User: The target is a type II toxin-antitoxin system RelE/ParE family toxin from Burkholderiales.

Target sequence: MKPIRRRPAAMDDMVRQVAYRRRAAGAASAARLVDEMAACLRSISEAPGAGSRRIGQLLGVADLQWKRVGATRLWFWYVDEPDFVDLIRLVSTDQLPRQAMLPSDWH

Starting nanobody, numbered sequentially along the chain: EVQLVESGGGLVQPGGSLRLSCAASGFTFSINVMGWFRQAPGQEREFVAWIRGDDGETYYSDSAKGRFTISRDNAKNTVYLQMNSLKPEDTGVYFCAKSSGYRASEESFGSWGQGTQVTVSS

Co-folded model of the target and the binder:
């Protein structure tokens, strides 16, 4: 398993999303989101090259990968460094221009 | 399409200052790594500085450190190079560049502006 370096901005994104879920849908829903985030990060750590590079290609940042958190609209953005995964942000697809997203990004 | 347009070059006396600007379009400016390079006549293009969009991390060449400051304004999609204590050896064409990757190196820059001339004349 490759270690993950969590940038402060990524940590802030995670905290903000969990807090929003707790306010909007209650503690049980927020706890499930935490579990989904943890599962997604484990998947990245186990196979860091298996993320999609589609977002990086669209943004002109070729080494950028992303991976969806469960069935949510949230995606971890990361770079696969030689000795660690650099976890950059957690981004909702609602925060992206629509022409930057394909229907397949919404499974 | 990536478009980078430099401005702010000119003629300046040694010890003077200039501020270069690079207006950027055609990509998501806020996460991209932007840089400045320069080229003197008959010389290879030389790295000056880069800045990362999302965390603001900067890196400078030895010749730039302490005299030049790279900065960015994400609201204006603009990157700047403030050049102080200019020397005749700083003379050249200055190019704005965009890295093709988040992990920056001198070799990662693949999109370029047309350049702006800086002349430091004694």
């Amino acid at each position: 398993m490759k270690p993950i370096r969590r940038r402060p901005a990524a940590m802030d994104d995670m905290v903000r999303q969990v807090a929003y879920r707790r306010r909007a849908a209650g503690a049980a829903s927020a706890a499930r989101l935490v579990d989904e985030m943890a599962a997604c990060l484990r998947s990245i750590s186990e196979a860091p090259g298996a993320g999609s590079r589609r977002i990086g290609q669209l943004l002109g940042v070729a080494d950028l990968q992303w991976k969806r958190v469960g069935a949510t609209r949230l995606w971890f953005w990361y770079v696969d460094e030689p000795d660690f995964v650099d976890l950059i942000r957690l981004v909702s697809t609602d925060q992206l221009p629509r022409q930057a997203m394909l229907p397949s990004d919404w499974h | 399409e990536v478009q980078l347009v430099e401005s702010g070059g000119g003629l300046v006396q040694p010890g003077g200052s200039l501020r270069l600007s690079c207006a950027a379009s055609g990509f998501t400016f806020s996460i991209n790594v932007m840089g400045w390079f320069r080229q003197a006549p008959g010389q290879e293009r030389e790295f000056v500085a880069w800045i990362r969009g999302d965390d603001g991390e900067t890196y400078y060449s030895d010749s730039a450190k302490g005299r030049f400051t790279i900065s960015r304004d994400n609201a204006k999609n603009t990157v700047y190079l403030q050049m102080n204590s200019l020397k005749p050896e700083d003379t050249g064409v200055y190019f704005c560049a965009k890295s093709s990757g988040y992990r920056a190196s001198e070799e990662s820059f693949g999109s370029w502006g047309q350049g702006t001339q800086v002349t430091v004349s004694s």

Advisor: All structures and binding outcomes here are computed predictions, not measurements.

User: The first design makes N32→R, D55→F and G101→R in the binder. N32 hydrogen-bonds to the backbone of target L59, D55 forms a salt bridge with target R7, and G101 grazes target V61, A62 and D63. What happens?

Advisor: Predicted affinity is higher, and this design becomes the template for further substitutions. R32 hydrogen-bonds to the target backbone at both L59 and G60, F55 rests against target P8, and R101 lies against target D63. The pose shifts: binder E57 now pairs with target R7, while binder K98 loses its hydrogen bond to target G60. The larger side chains probably fill the interface better, though none can be credited alone.

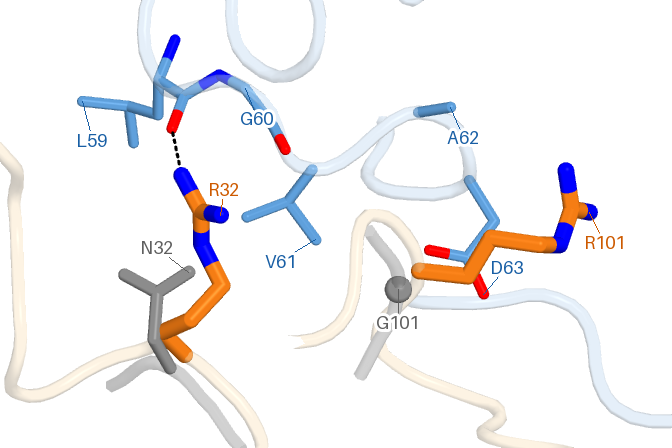
N32→R and G101→R beside target L59 to D63, with old side chains gray, new ones orange and target residues blue. Here and below, any dashes link polar atoms that lie close in one sampled model; the discussion ignores those that don't recur across predictions.

User: What about R32→H with F55→G? In the template, R32 bonds to the backbone of target L59 and G60, and F55 touches target P8.

Advisor: This design is predicted to bind far worse, with no reliable placement on the target from which to read contacts. Glycine removes the ring that meets target P8 and may loosen CDR2, but its effect cannot be separated from the histidine's.

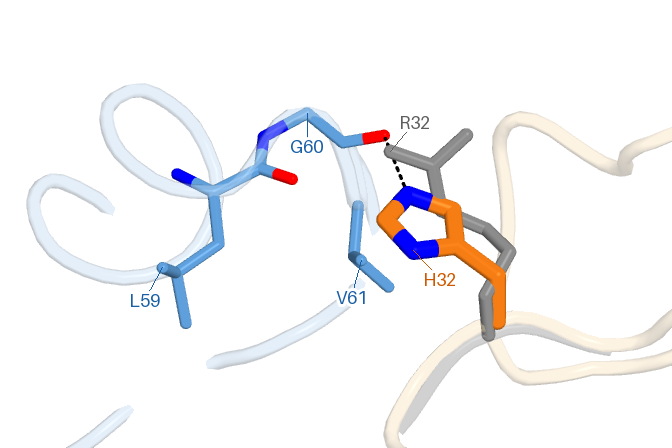
R32→H near target L59, G60 and V61.

User: Next come E57→Q and Y102→H. E57 pairs with target R7. Y102 sits against target R7, V79 and I88, hydrogen-bonding to R7 and, through its backbone, to target D63.

Advisor: Predicted affinity is much lower, and the model cannot settle on a pose. Glutamine gives up the charge that complements target R7, while histidine is smaller and more polar than tyrosine, probably a poorer match for the hydrophobic patch. Either could be responsible.

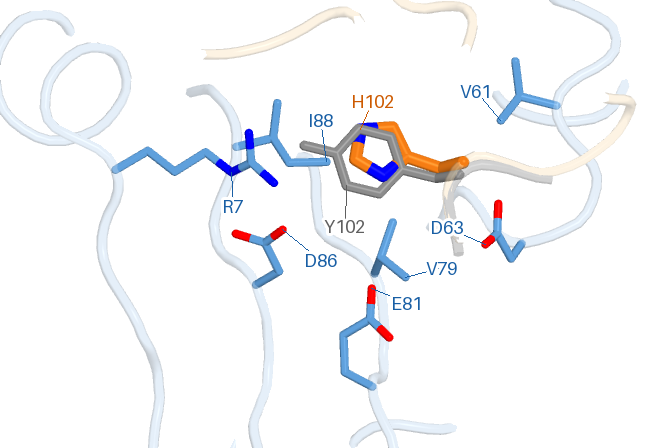
Y102→H among target R7, D63, V79 and I88.

User: How do F29→L and R52→Y fare? F29 has no lasting contact with the target, and R52 sits near the like charge of target R7.

Advisor: The pair is predicted to bind worse. Neither new residue holds a contact, the pose moves, and binder T28 comes away from target L59. Removing an apparent repulsion is not enough here. The old residues may help shape the binding loops, but the contacts do not establish that.

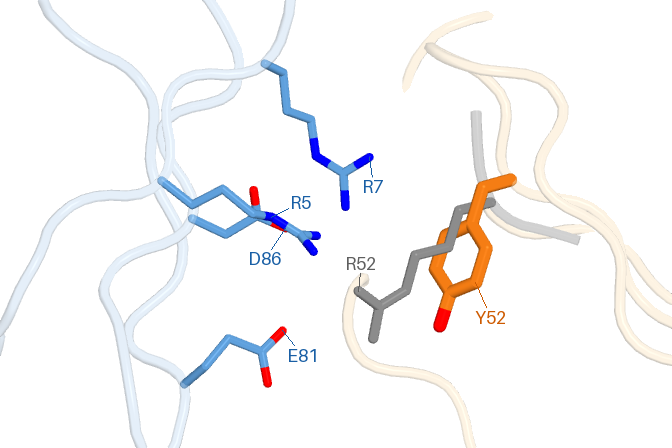
R52→Y with target R5, R7, E81 and D86.

User: Another design combines R32→H, G53→P, F55→D and S108→T. R32 holds the target backbone at L59 and G60, F55 meets target P8, and neither G53 nor S108 consistently reaches the target.

Advisor: Predicted affinity is about the same, so the template stays. H32 keeps both backbone hydrogen bonds and leans on target V61, D55 forms a salt bridge with target R7, and binder T28 loses target L59. Histidine can therefore serve at 32 in this company, which suggests that F55→G contributed to the earlier drop.

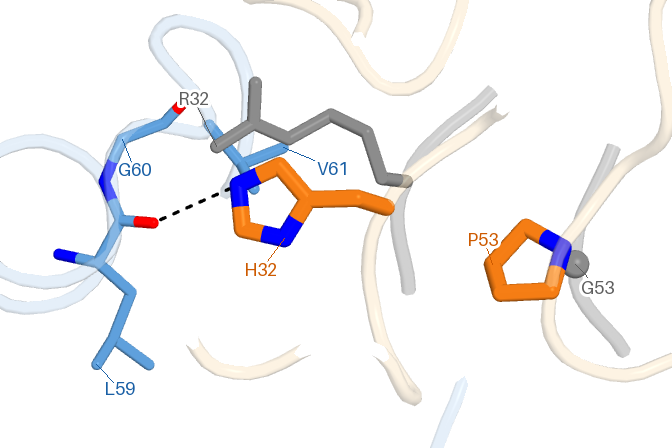
R32→H and G53→P, shown with target L59, G60 and V61.

User: And E57→K with S99→P? E57 makes its salt bridge to target R7, while S99 only brushes target G60.

Advisor: Binding is predicted to be far worse, and no dependable pose emerges. Lysine would put a positive charge beside the target's arginine, and proline could distort CDR3 just where it meets the target backbone. Both are plausible causes.

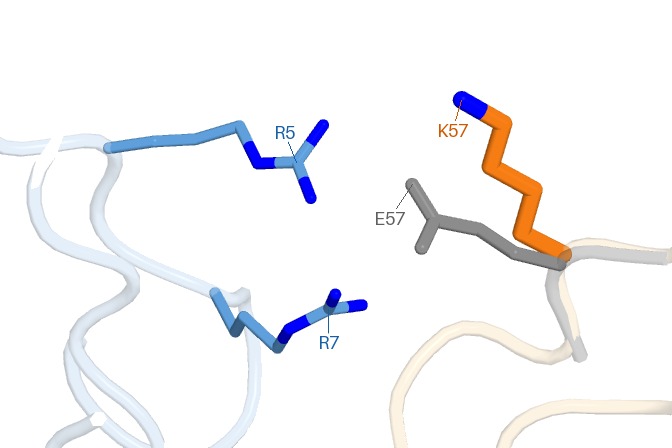
E57→K laid onto the template's pose, near target R5 and R7.

User: Consider R32→W and S100→D. R32 bonds to target L59 and G60, and S100 shares a backbone-to-backbone hydrogen bond with target A62.

Advisor: This gives much lower predicted affinity, with the binder's position left uncertain. Tryptophan may be too bulky against this target loop, and aspartate would bring negative charge near target D63. Even a residue that bonds through its backbone needs a side chain that suits its surroundings.

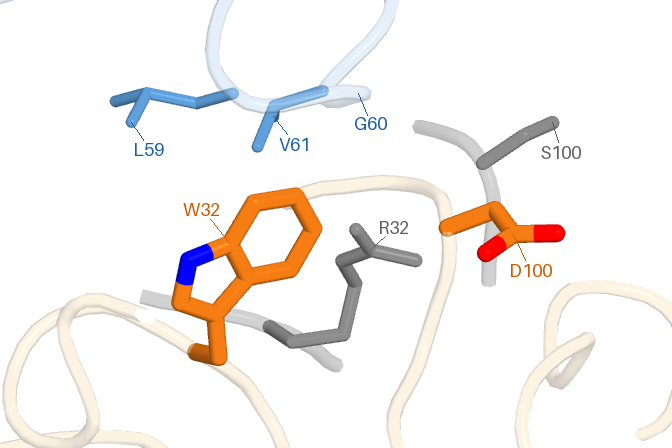
R32→W and S100→D by target L59, G60 and V61.

User: What follows from F27→R, R32→K and Y102→F? F27 has no stable target contact, R32 grips target L59 and G60, and Y102 touches target R7, D63, V79 and I88.

Advisor: The design is predicted to bind much worse and has no trustworthy pose. Phenylalanine lacks tyrosine's hydroxyl, lysine offers less varied hydrogen bonding than arginine, and replacing F27 may disturb the fold of CDR1. Their shares of the loss are unknown.

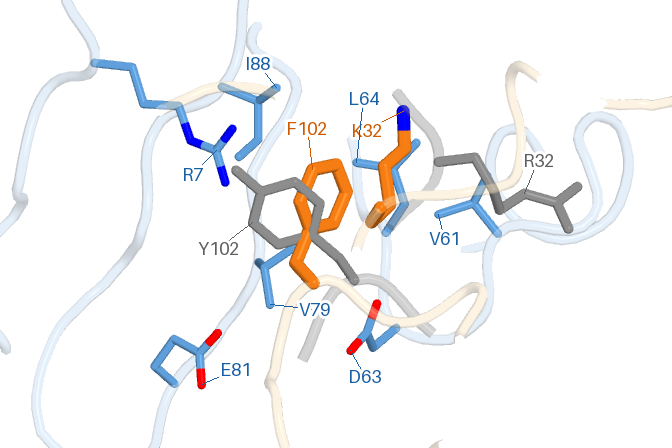
Y102→F and R32→K with target R7, V61, D63, V79 and I88.

User: Suppose R32→H and F55→G are joined by R101→S. On the target, R32 contacts L59 and G60, F55 contacts P8, and R101 contacts D63.

Advisor: Predicted affinity is far lower than the template's, and the complex is too uncertain to interpret. Serine, which is short and uncharged, does not rescue the other two substitutions. Since that pair already fares badly, this says little about position 101 itself.

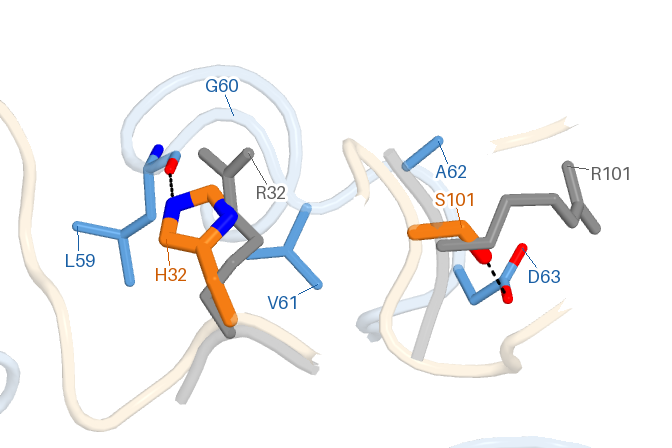
R32→H and R101→S along target L59 to D63.

User: What do S30→F and R103→Y do? S30 makes no regular contact. R103 lies against target E81 and P82, forms a salt bridge with E81, and bonds through its backbone to target D63.

Advisor: Together they are predicted to bind better, and both enter the template. F30 reaches target W77. Y103 keeps the backbone bond and the contacts with target E81 and P82, without the salt bridge, while binder Y102 no longer rests on target R7. Added aromatic contact may outweigh those losses, though either substitution could supply the gain.

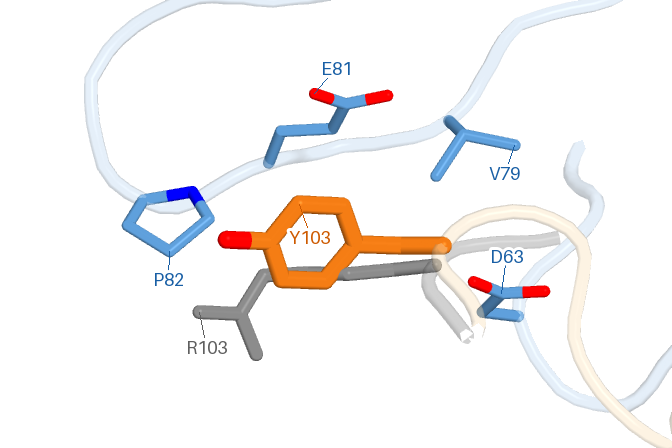
R103→Y beside target D63, V79, E81 and P82.

User: From this template, take F30→S, R32→H, R52→Y and R101→L. F30 touches target W77, and R32 engages target L59 to V61. R52 now pairs with target E81 and D86 while close to target R5 and R7, and R101 pairs with target D63.

Advisor: Predicted binding is far worse, with no credible pose. The design removes an aromatic contact and the arginines that pair with target acids, so the loss may well be cumulative.

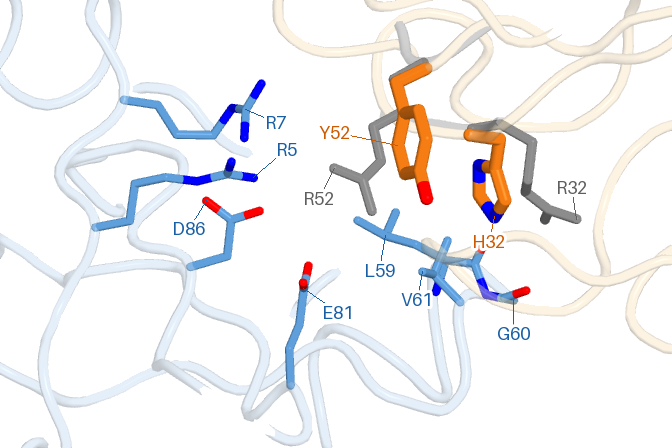
R52→Y and R32→H laid onto the template's pose, with target R5, R7, L59 to V61, E81 and D86.

User: How about S99→I, S100→N and Y102→F? S99 skims target G60, and S100 bonds to the backbone of target A62. Y102 bonds to target D63 and covers target V79 and I88.

Advisor: Predicted affinity is much lower, and the binder cannot be placed with confidence. Larger side chains at 99 and 100 may crowd CDR3 where it runs close to the target. The missing hydroxyl at 102 could also matter, but again it is not tested alone.

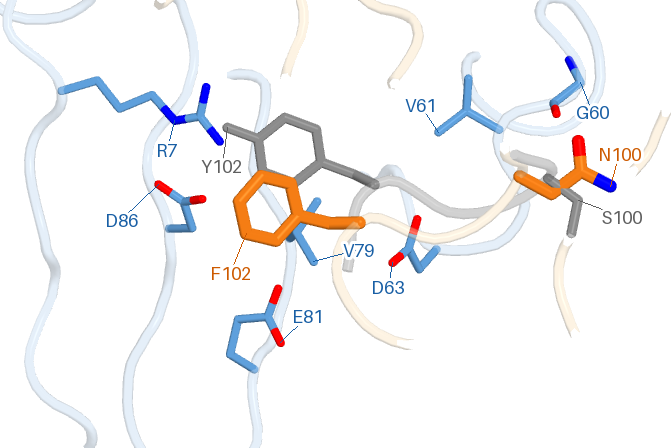
Y102→F and S100→N near target R7, G60, V61, D63 and V79.

User: Then I31→V and Y103→I? I31 touches target I88. Y103 lies along target E81 and P82, with its backbone bonded to target D63.

Advisor: This one is predicted to bind worse. V31 leaves target I88 and only grazes target L59, V61 and L64. I103 retains the backbone bond and touches target V79 and E81, while binder E57 ends up near the like charge of target D86. The smaller side chains probably cover this surface less well.

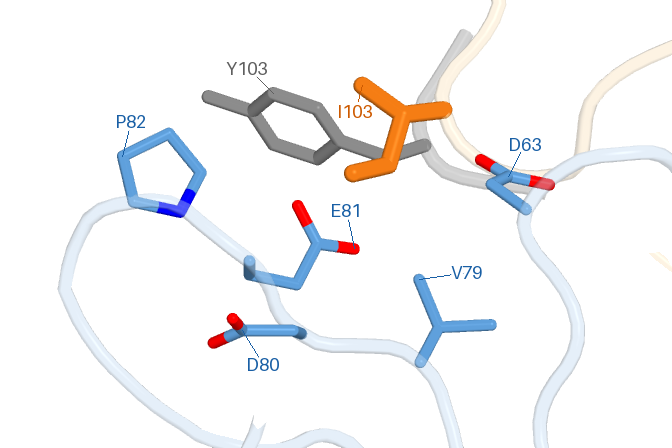
Y103→I with target D63 and V79 to P82.

User: What of V33→T, D54→E, S105→N and G110→S? D54 sits against target I88, and the others have no persistent target contact.

Advisor: Predicted affinity is higher, and all four are carried into the template. E54 keeps target I88 and adds a salt bridge with target R89, plausibly because glutamate reaches farther. The other three still make no firm contact.

Binder Y103 trades target P82 for V79, F84 and a hydrogen bond to D86, while binder R52 loses its salt bridges to target E81 and D86. E54 offers the most direct explanation, but the others may contribute by adjusting the loops.

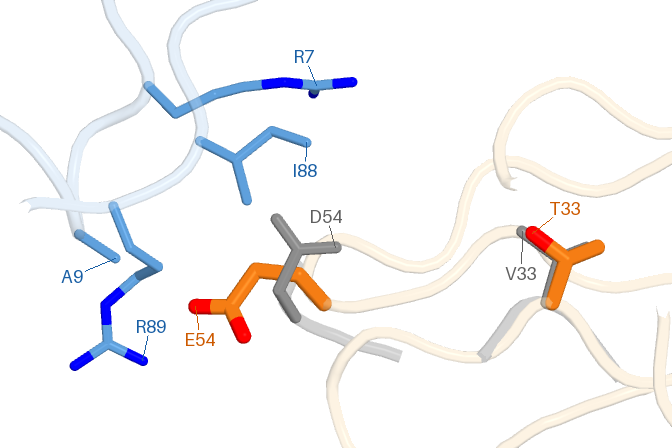
D54→E and V33→T, shown with target R7, A9, I88 and R89.

User: Now T28→I, E54→D and Y102→T. On the target, T28 touches L59, E54 engages I88 and R89, and Y102 meets D63, V79 and I88.

Advisor: The design is predicted to bind far worse, without a reliable pose. Aspartate may fall short of target R89, and threonine cannot span the hydrophobic patch as a ring does. Earlier templates hold their pose with D54, so suspicion falls more on the other two substitutions.

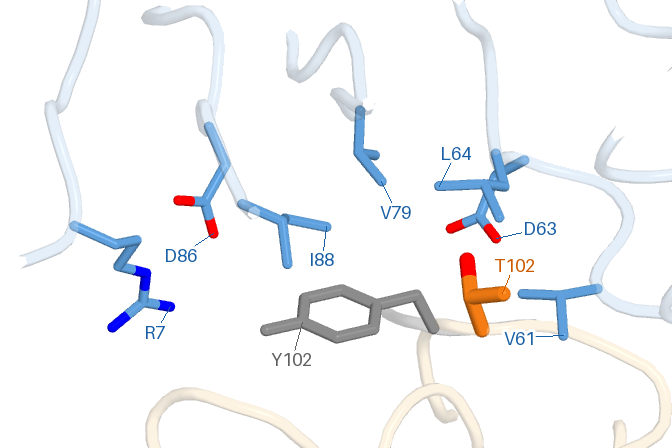
Y102→T laid onto the template's pose, among target R7, D63, V79 and I88.

User: What is predicted for I31→T, E57→S and Y102→K? I31 contacts target I88, E57 pairs with target R5 and R7, and Y102 rests on target V79 and I88 while bonding to target D63.

Advisor: Modelled affinity is much lower, and the arrangement of the complex is unresolved. Polar threonine and charged lysine are probably poor partners for the surface around target I88, and serine cannot replace the salt bridges.

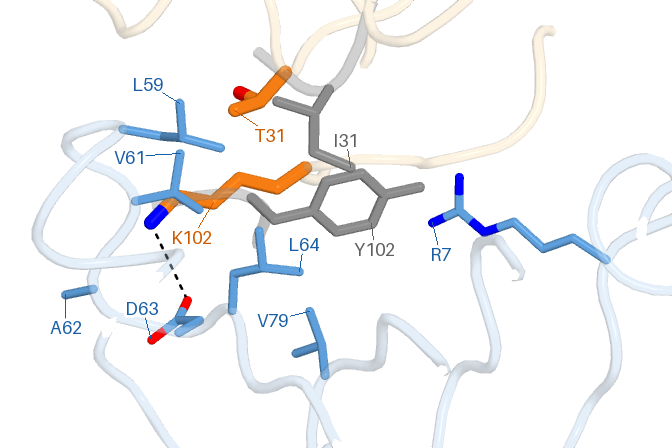
Y102→K and I31→T near target R7, L59, V61, D63 and V79.

User: And F30→H, R32→W and F55→Y? F30 now only brushes target W77. R32 bonds to target L59 and lies against target G60 and V61, and F55 nestles among target R7, A9 and I88.

Advisor: These are predicted to bind far worse, again with no convincing pose. Tryptophan at 32 accompanies a large loss both times it appears, consistent with crowding, though added polarity at 30 or 55 may also cost something.

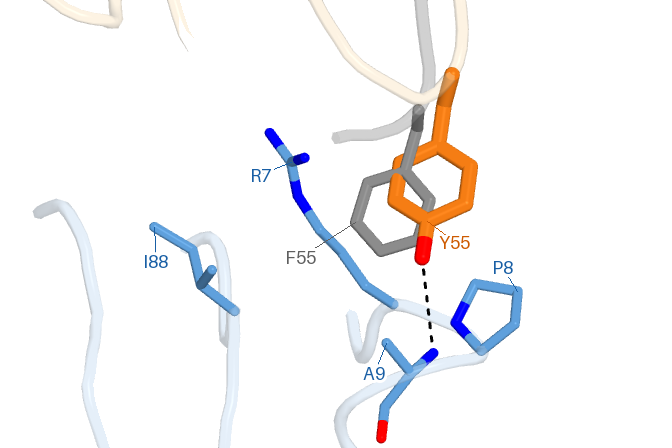
F55→Y beside target R7, P8, A9 and I88.

User: Which design is best overall, and what does this target want from a binder?

Advisor: The best is the current template, carrying S30→F, N32→R, V33→T, D54→E, D55→F, G101→R, R103→Y, S105→N and G110→S. It is predicted to bind far better than the start, with moderate confidence in the modelled interface.

Its sequence: EVQLVESGGGLVQPGGSLRLSCAASGFTFFIRTMGWFRQAPGQEREFVAWIRGEFGETYYSDSAKGRFTISRDNAKNTVYLQMNSLKPEDTGVYFCAKSSRYYANEESFSSWGQGTQVTVSS

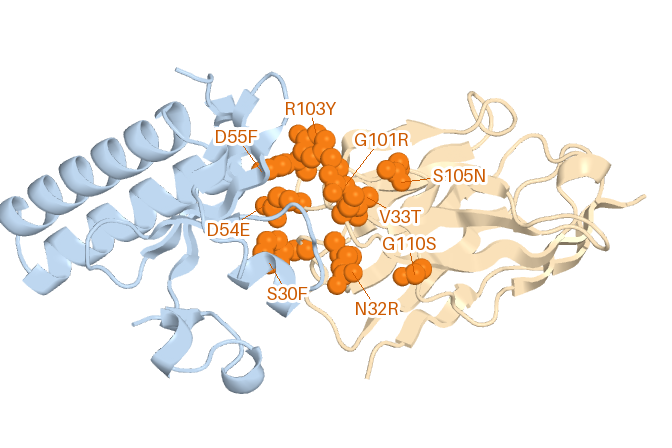
The whole final complex, with the target pale blue, the binder pale orange and side chains that differ from the start as orange spheres.

The predictions favor a binder that follows the target's L59 to D63 stretch closely, with R32 hydrogen-bonding to its backbone, R101 pairing with target D63, and backbone bonds from binder S100, Y102 and Y103. They favor tyrosines at 102 and 103 over the target strands carrying V79, F84 and I88, with hydrophobic binder I31 and F55 also meeting I88. Glutamates at binder 54 and 57 complement target R89, R5 and R7. Histidine at 32 and aspartate at 55 are tolerated in one combination.

The predictions disfavor designs that replace binder Y102, remove the negative charge at 57, shrink 31 and 103, or introduce tryptophan at 32, tyrosine at 52, glycine at 55, or proline or larger side chains around 99 and 100. Because every design changes several residues, these preferences are inferred from combinations.